# Side-chain edits in a minibinder against a HicB-like antitoxin

The target was the HicB-like antitoxin of toxin-antitoxin system domain-containing protein from the Rhizobium/Agrobacterium group.

Target sequence: MNDYPMIIVPLSENDGGGFMSLVPDLPGCMSDGETQSEALQNGLLAVKEWIDEAKRLGKEVPEPGAAAIRAAKKDRAMAKAFKTLASKFDDIDGRVQDLEENIKELSSTAQNMDDWVRFSGLTGLPLTGEEPKALPC

Starting minibinder sequence: MDLSELEEEGKYVFEFRFRSKSGREFAVILVHPEAELSPEEAEEFRRAARRLAKEYVPDVYELLDEVRLN

The predicted pose of the binder on its target:
Amino acid sequence: MNDYPMIIVPLSENDGGGFMSLVPDLPGCMSDGETQSEALQNGLLAVKEWIDEAKRLGKEVPEPGAAAIRAAKKDRAMAKAFKTLASKFDDIDGRVQDLEENIKELSSTAQNMDDWVRFSGLTGLPLTGEEPKALPC
Amino acid sequence: MDLSELEEEGKYVFEFRFRSKSGREFAVILVHPEAELSPEEAEEFRRAARRLAKEYVPDVYELLDEVRLN
Repeated sequence: MNDYPMIIVPLSENDGGGFMSLVPDLPGCMSDGETQSEALQNGLLAVKEWIDEAKRLGKEVPEPGAAAIRAAKKDRAMAKAFKTLASKFDDIDGRVQDLEENIKELSSTAQNMDDWVRFSGLTGLPLTGEEPKALPC
Repeated sequence: MDLSELEEEGKYVFEFRFRSKSGREFAVILVHPEAELSPEEAEEFRRAARRLAKEYVPDVYELLDEVRLN
């Protein structure tokens, strides 16, 4: 951002129609025109007039693009934070998936141990309440 | 001052057109010293334009277009 940003807004017919231009970095810097192009050109003139007036009064002239640059820096920081957060969610999701697989493996292992104990009951050590069946192990 | 004079000064004018939820279209005008923006610079400009648009038109809804005027 190396010059003053401008916003151009259409005016309602009750307001006389046309377009209004305003400059965020220069408080009260506004103009208008019948077309968007005219409002833009008049807005550029308004910037010059605002700066000339500020200098005449000994007031500081705001740096051009300061509001937009600060907004962009804030958005970049926010986007970075969201990206980091999304990465952490992916990490958590992956850990949950890993836990689900581990639980599944533990359940399978427990079932296999139960089946193994039932099978070994053919050798004289049955589990409570269940008849062993042969398993290929 | 017109867009040709700005271009002679090495100033390139970018227009970001938005639409509000009420259907009203408006523009945010940004100026840059380079005619061609990297994808990252363009994204930064787009975000800056949207933030400014939201500050002055709080019901901004969508970005319609972005174009260099000169």

All structures and effects on binding here were computed rather than measured, with each outcome reflecting how a structure prediction model scored the interface.

## Strand 2 and its neighbours

The first variant carried I29Y in the binder's strand 2 and was a poorer predicted binder than the starting design, which remained the parent (the best design so far, on which each variant was built). I29 had formed a backbone hydrogen bond with target M6 and rested its side chain against target M6, I8 and L40. Tyrosine kept all of these, and binder L52 gained a contact with target A67, so the contacts do not explain the decline. Possibly this hydrophobic patch suits a branched aliphatic group better than a larger ring with a polar tip.

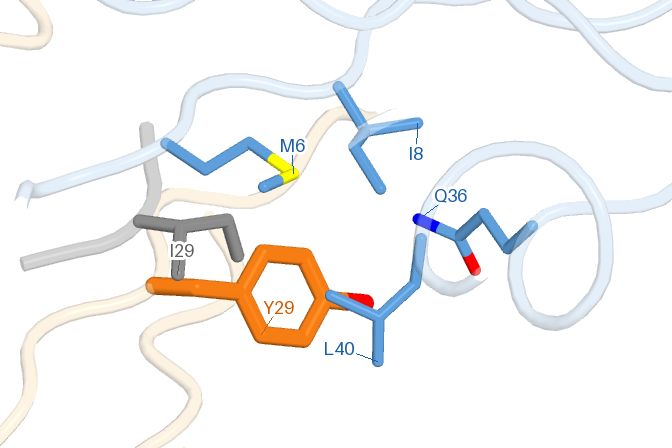
I29Y beside target M6, I8, Q36 and L40, with the old side chain in gray, the new one in orange and target residues in blue. Throughout, dashed lines are the polar contacts of just the one model drawn; a bond that most other predictions lack is treated as absent in the text.

L30H/V31I/P33A, in strand 2 and the loop after it, was far inferior to the parent by the score. In the parent, L30 lay against target M1 and P5, V31 against target D3, and P33 against target N2. The variant could not be placed on the target with confidence, so its contacts are unknown. A polar histidine may have suited the methionine and proline badly, or losing P33 may have loosened the loop, but the edits came together and neither idea was tested alone.

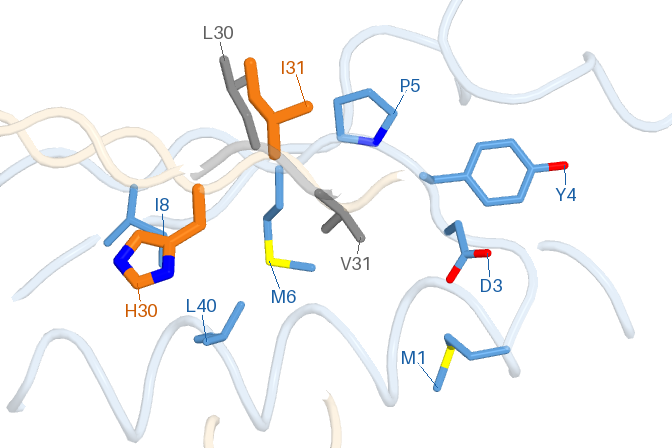
L30H and V31I with target M1, D3, Y4, P5, M6, I8 and L40.

A27V, also in strand 2, gave a better predicted binder and became the parent. Alanine had contributed only a backbone hydrogen bond with target I8. Valine preserved that bond and added side-chain contact with target I8 and Q36, although binder K11 no longer lay closely against target D3. The extra methyl groups probably filled space that alanine had left open, and valine's general preference for β-strands may also have helped.

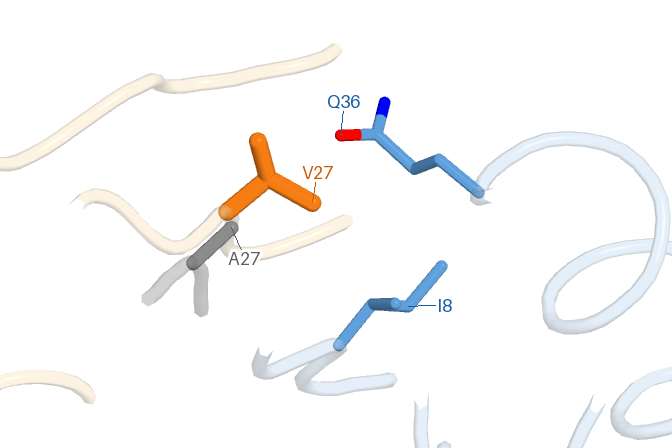
A27V with target I8 and Q36.

The variant D2S/E15Q/I29S was a far poorer predicted binder than this parent and was dropped. In the binder's N-terminal loop, position 2 lost a marginal contact with target Q41. In strand 1, the hydrogen bond from E15 to target Q36 gave way to a faint touch from glutamine. S29 kept the backbone bond with target M6 but lost the side-chain contacts with target M6, I8 and L40. Uncovering that hydrophobic patch is a plausible cause, though its cost cannot be separated from that of the other edits.

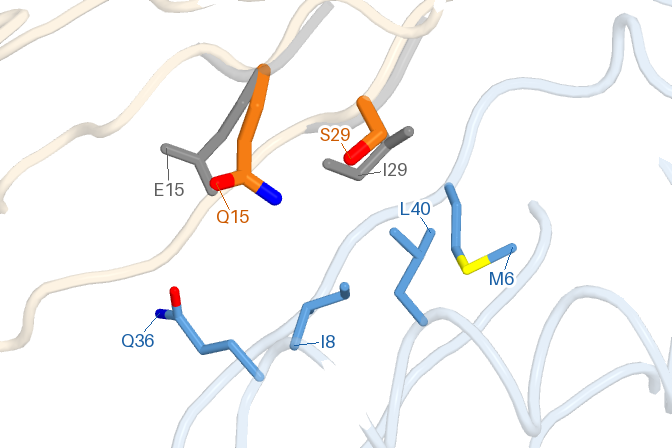
I29S and E15Q with target M6, I8, Q36 and L40.

V31I on its own was superior by the score and was carried forward alongside V27. Both valine and isoleucine at this strand 2 position sat against target D3, so no new partner accounts for the gain. The additional carbon may simply have made a snugger fit. The result also suggests that the earlier decline with L30H/V31I/P33A came from L30H, P33A or the combination.

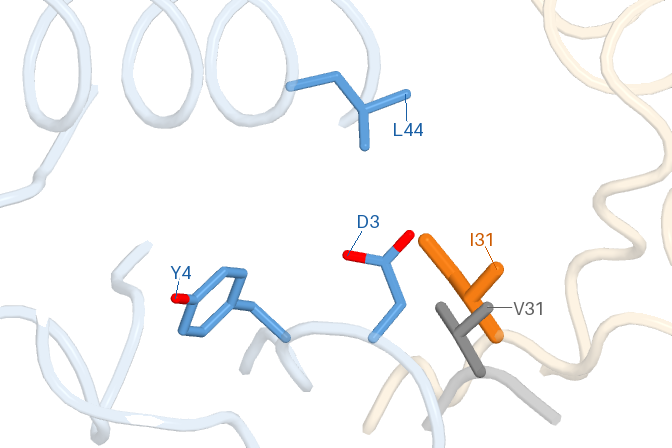
V31I with target D3, Y4 and L44.

## The loops and the sheet

With M1Q at the binder's N-terminus, the design was about level with the parent by the score, and the edit was not kept. The methionine had leaned on target L44, whereas glutamine only grazed target Q41 and L44. Elsewhere, binder L52 picked up target A67. The hydrophobic contact from the chain end seems to have been worth little, as might be expected of a mobile terminus.

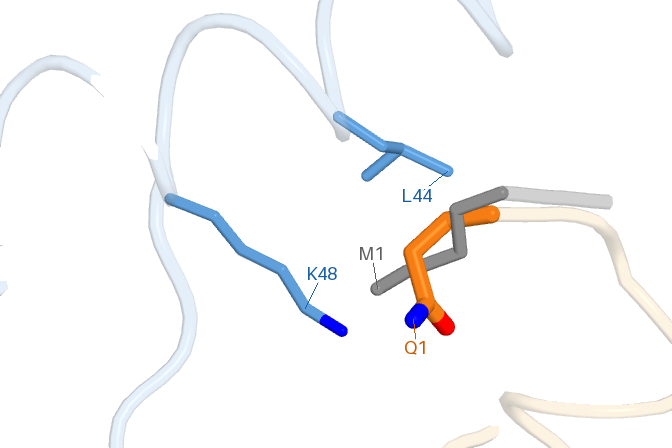
Binder edit M1Q with target L44 and K48.

V28T in strand 2 made a poorer predicted binder, leaving the parent unchanged. Valine had only slight contact with target M6 and I7, and the same was true of threonine, so the interface contacts offer no explanation. The two side chains are nearly the same shape, with a hydroxyl in place of a methyl. One possibility is that the position needs a nonpolar group to support the binder's own fold.

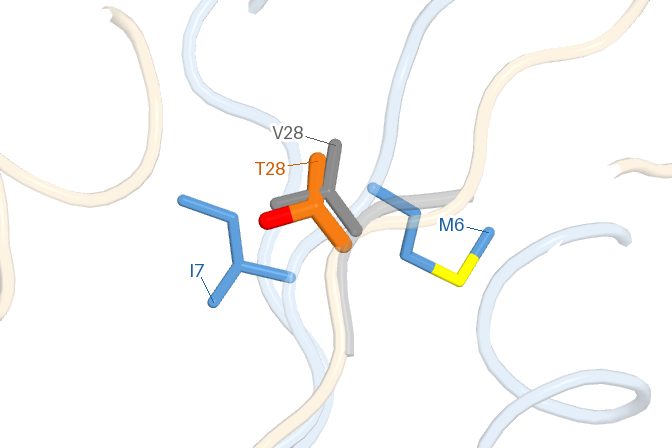
V28T with target M6 and I7.

The loop edit K21R was neither a better nor a poorer predicted binder to any clear degree, and the parent kept its lysine. Neither side chain engaged the target consistently. Exchanging one long, positively charged residue for another away from the interface would be expected to change little.

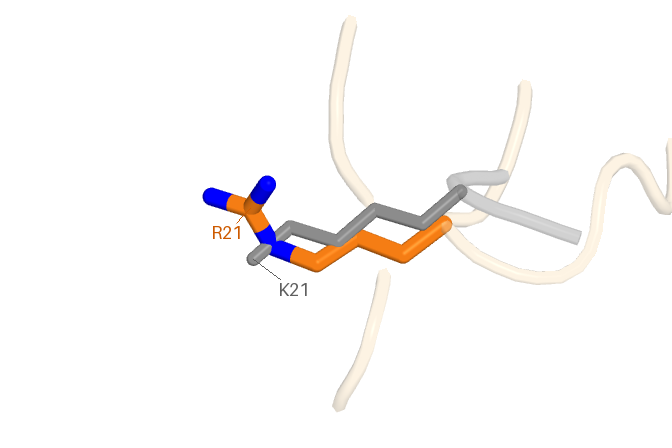
K21R, with no target residue near enough to be drawn.

E15S/R17I/E55F, spanning strand 1 and helix 2, was inferior by the score and was set aside. E15 and R17 had each formed a hydrogen bond with target Q36, while the shorter serine and isoleucine made no lasting contact with the target. Position 55 traded a light touch on target A71 for an equally light one on target K74. Binder R24 settled against target P10, but V27 lost its side-chain contacts with target I8 and Q36. The losses clustered around that glutamine, which suggests a weakening of this end of the sheet, although no single edit can be blamed.

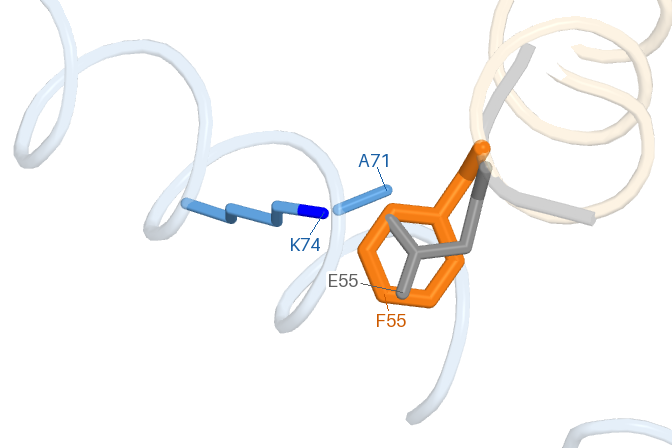
E55F with target A71 and K74.

Combining D2I/E15Q/V27A produced a poorer predicted binder, and none of the edits was retained. Isoleucine at position 2 lay against target Q41, L44 and L45, where aspartate had only skimmed Q41. Against that, Q15 lost the hydrogen bond to target Q36, and A27 kept only its backbone bond with target I8. Also gone were the hydrogen bond from binder R17 to target Q36 and the contacts of binder L30 and P33 with target M1 and N2, respectively. Reversing the favorable A27V probably contributed, and whatever the new N-terminal contacts offered did not make up the difference.

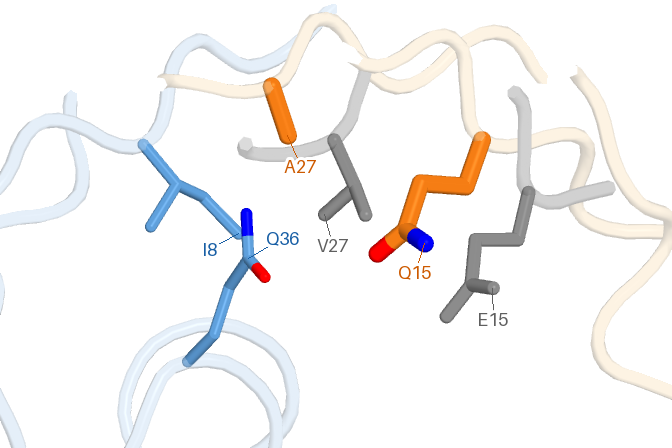
V27A and E15Q with target I8 and Q36.

L69G, in the binder's C-terminal loop, was inferior to the parent by the score, so leucine stayed. It had only brushed target L40, and glycine had no persistent partner. Further away, binder R17 lost its hydrogen bond to target Q36 and V27 its side-chain contact with target I8, while L52 gained target A67 and Y56 formed a hydrogen bond to the backbone of target P24. Glycine removes a side chain and frees the backbone, so the leucine may have mattered mainly by steadying the binder's sheet.

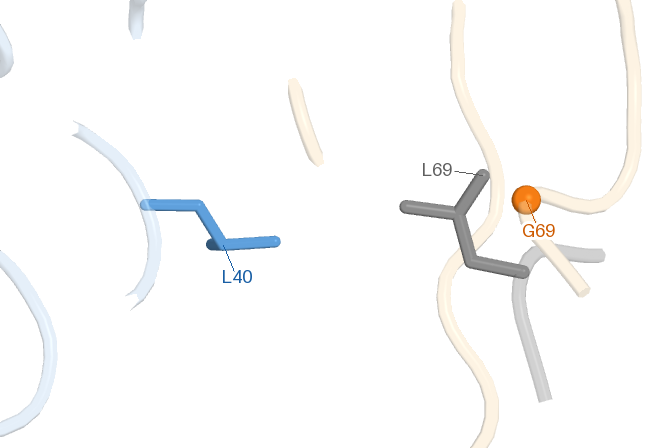
L69G with target L40.

Back in strand 2, I31N yielded a poorer predicted binder and was not adopted. Asparagine stayed against target D3, as isoleucine had, and added a hydrogen bond to it. Binder E55 gained contact with target A71, but the side chain of V27 came away from target I8, and R51 from target A72. Since isoleucine outperformed both valine and asparagine, nonpolar bulk on a β-branched residue appears to count for more here than a hydrogen bond, even beside a charged target residue.

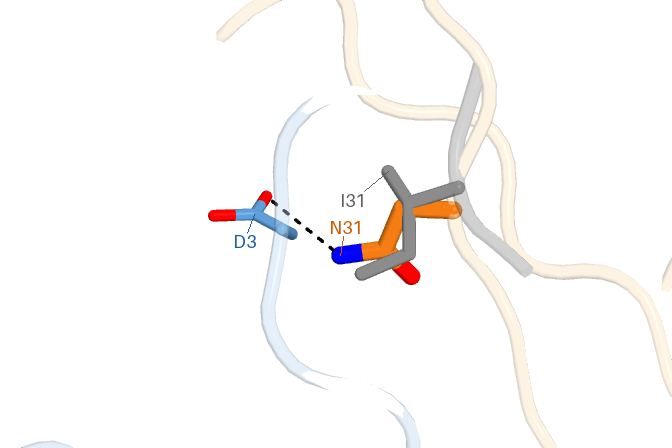
I31N with target D3, the old binder laid onto the new pose.

## Helix 2 and the rim of the interface

R24F/V28I/Y56D, in strand 2 and helix 2, was far inferior by the score and was discarded. Both strand edits firmed up marginal contacts, F24 with target P10 and I28 with target I7. In the helix, Y56 had spanned target I7, L22 and P24, whereas aspartate reached only I7. Binder R51 also lost target A72. Placing a short, charged side chain on a hydrophobic surface is the likeliest source of the decline, though this variant did not isolate it.

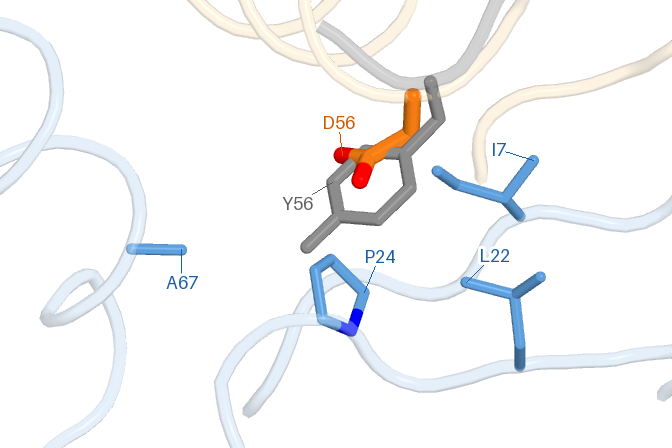
Y56D with target I7, L22, P24 and A67.

The N-terminal edit M1S left the design comparable to the parent by the score, and methionine was retained. Serine gave up the contact with target L44 and made only glancing contact with target Q41. Binder R24 gained a hydrogen bond to the backbone of target P10, and L52 met target A67. As with M1Q, the binder's first residue appeared not to need a hydrophobic side chain.

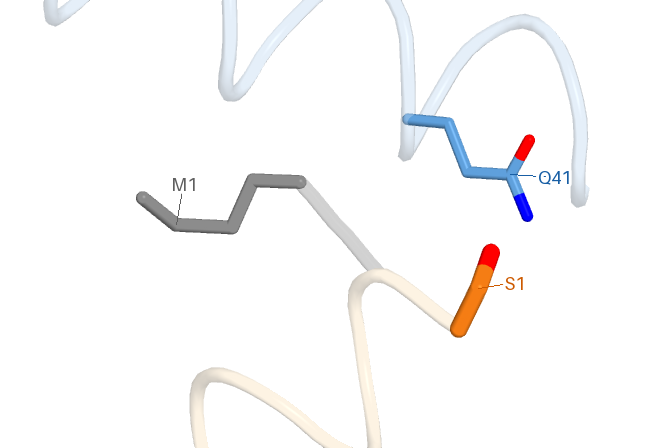
Binder edit M1S with target Q41, the old binder laid onto the new pose.

A variant carrying E15W/V28Y/Y56M was a far poorer predicted binder, and the parent stood. In the parent, E15 bonded to target Q36, V28 lay at the fringe of target M6 and I7, and Y56 covered target I7, L22 and P24. No reliable arrangement of the complex emerged for the variant, so there are no new contacts to compare. Large aromatics on the strands may have crowded the fold or the interface just as helix 2 lost its ring, but their separate effects are unknown.

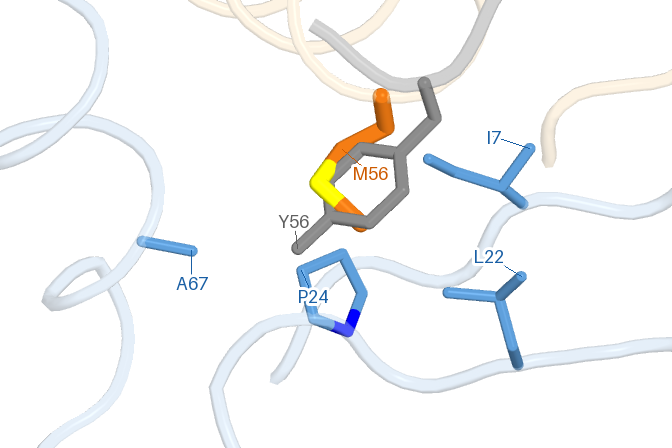
Y56M with target I7, L22, P24 and A67, the variant laid onto the earlier design's pose.

Y56L alone was inferior by the score, so tyrosine remained. Leucine scarcely reached target I7 and lost target L22 and P24 altogether. The binder also shifted on the target, separating binder L30 from target M1, P33 from target N2, and R51 from target A72. Hydrophobic character was apparently not enough at this position. The length and flat face of tyrosine probably let it bridge the patch and help hold the whole binder in place.

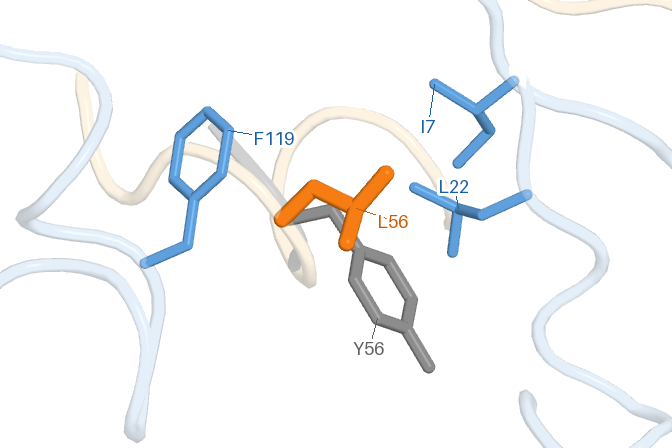
Y56L with target I7, L22 and F119, the old binder laid onto the new pose.

F14Y/R50W/R51L, in strand 1 and helix 2, was a better predicted binder and became the parent. Positions 14 and 50 had no regular contact with the target before or after. R51 had rested on target A72 alone, while leucine lay across target A71, A72 and D75, and the neighbouring L52 gained target A67. Alanines leave a shallow nonpolar face on a target helix, which should suit leucine better than arginine. The contacts therefore point to R51L, but the other edits could have acted through the binder's fold, and the credit belongs to the set.

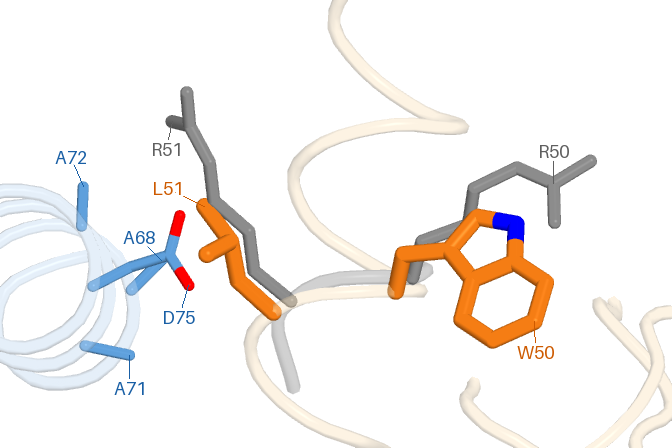
R51L and R50W with target A68, A71, A72 and D75.

In strand 1, R17K was roughly equal to the new parent by the score and was not carried forward. Arginine had formed a hydrogen bond with target Q36, and lysine held no stable contact with the target. That bond thus seems dispensable, at least while a long, positive side chain remains. Its loss alone is unlikely to explain the earlier poorer variants in which it disappeared.

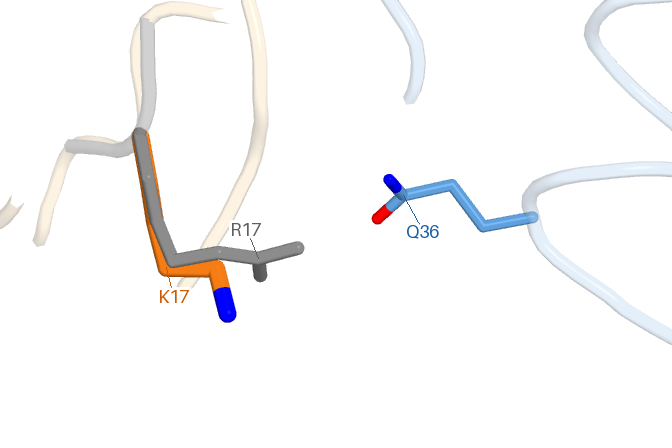
R17K with target Q36.

K54R in helix 2 gave an essentially equivalent predicted binder, and the parent was unchanged. Lysine had no consistent partner on the target, whereas arginine formed a salt bridge with target D75. Exposed ion pairs often yield little, because they cost both hydration and side-chain freedom, which may be why this one made no clear difference.

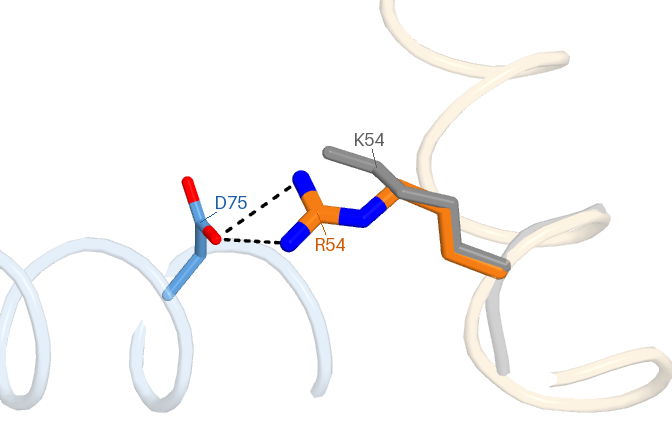
K54R with target D75.

## The interface as a whole

The best design overall carried F14Y/A27V/V31I/R50W/R51L. It was a far better predicted binder than the starting design, and its interface was modelled with confidence.

Final sequence: MDLSELEEEGKYVYEFRFRSKSGREFVVILIHPEAELSPEEAEEFRRAAWLLAKEYVPDVYELLDEVRLN

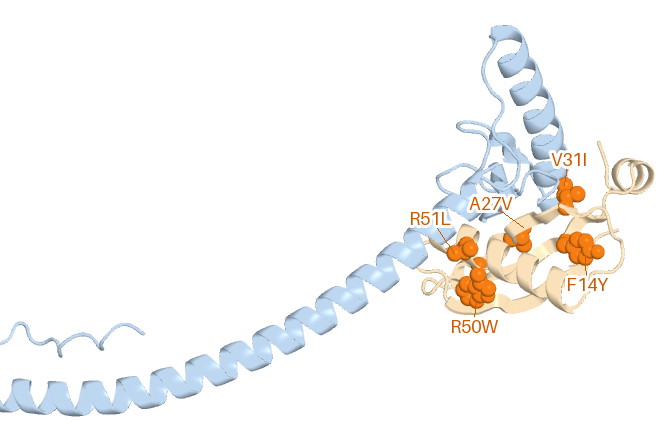
The whole final complex, with the target in pale blue, the binder in pale orange and the side chains that differ from the start as orange spheres.

The predictions favored a binder strand paired with the target's strand, through backbone hydrogen bonds from binder positions 27 and 29 to target I8 and M6, respectively. That strand did best with nonpolar, β-branched side chains: V27 against target I8 and Q36, I29 against target M6, I8 and L40, and I31 against target D3. Valine was also preferred to threonine at position 28. Around these, binder F26 covered target V9, L30 covered target M1 and P5, and P33 met target N2, though none of those three was tested alone.

On helix 2, the predictions favored tyrosine at position 56, reaching across target I7, L22 and P24. The best design also laid L51 on target A71, A72 and D75, and L52 on target P5, P24, A67 and A68, with the caveat that L51 arrived together with Y14 and W50. Polar contacts completed the interface: binder K11 with target D3, E55 with target K74, and E15 and R17 with target Q36. E15 is prudent to keep, since every variant that changed it was a poorer predicted binder, although each had other edits too. Binder positions 1, 17, 21 and 54 tolerated the single edits tried there.

By these predictions, the things to avoid are alanine at position 27, polar side chains at positions 28 to 31, tyrosine at 29, smaller replacements for Y56, and glycine at 69. An added hydrogen bond or salt bridge did not by itself bring a predicted gain, and the target appeared mainly to reward well-fitted nonpolar side chains along the paired strand and helix 2.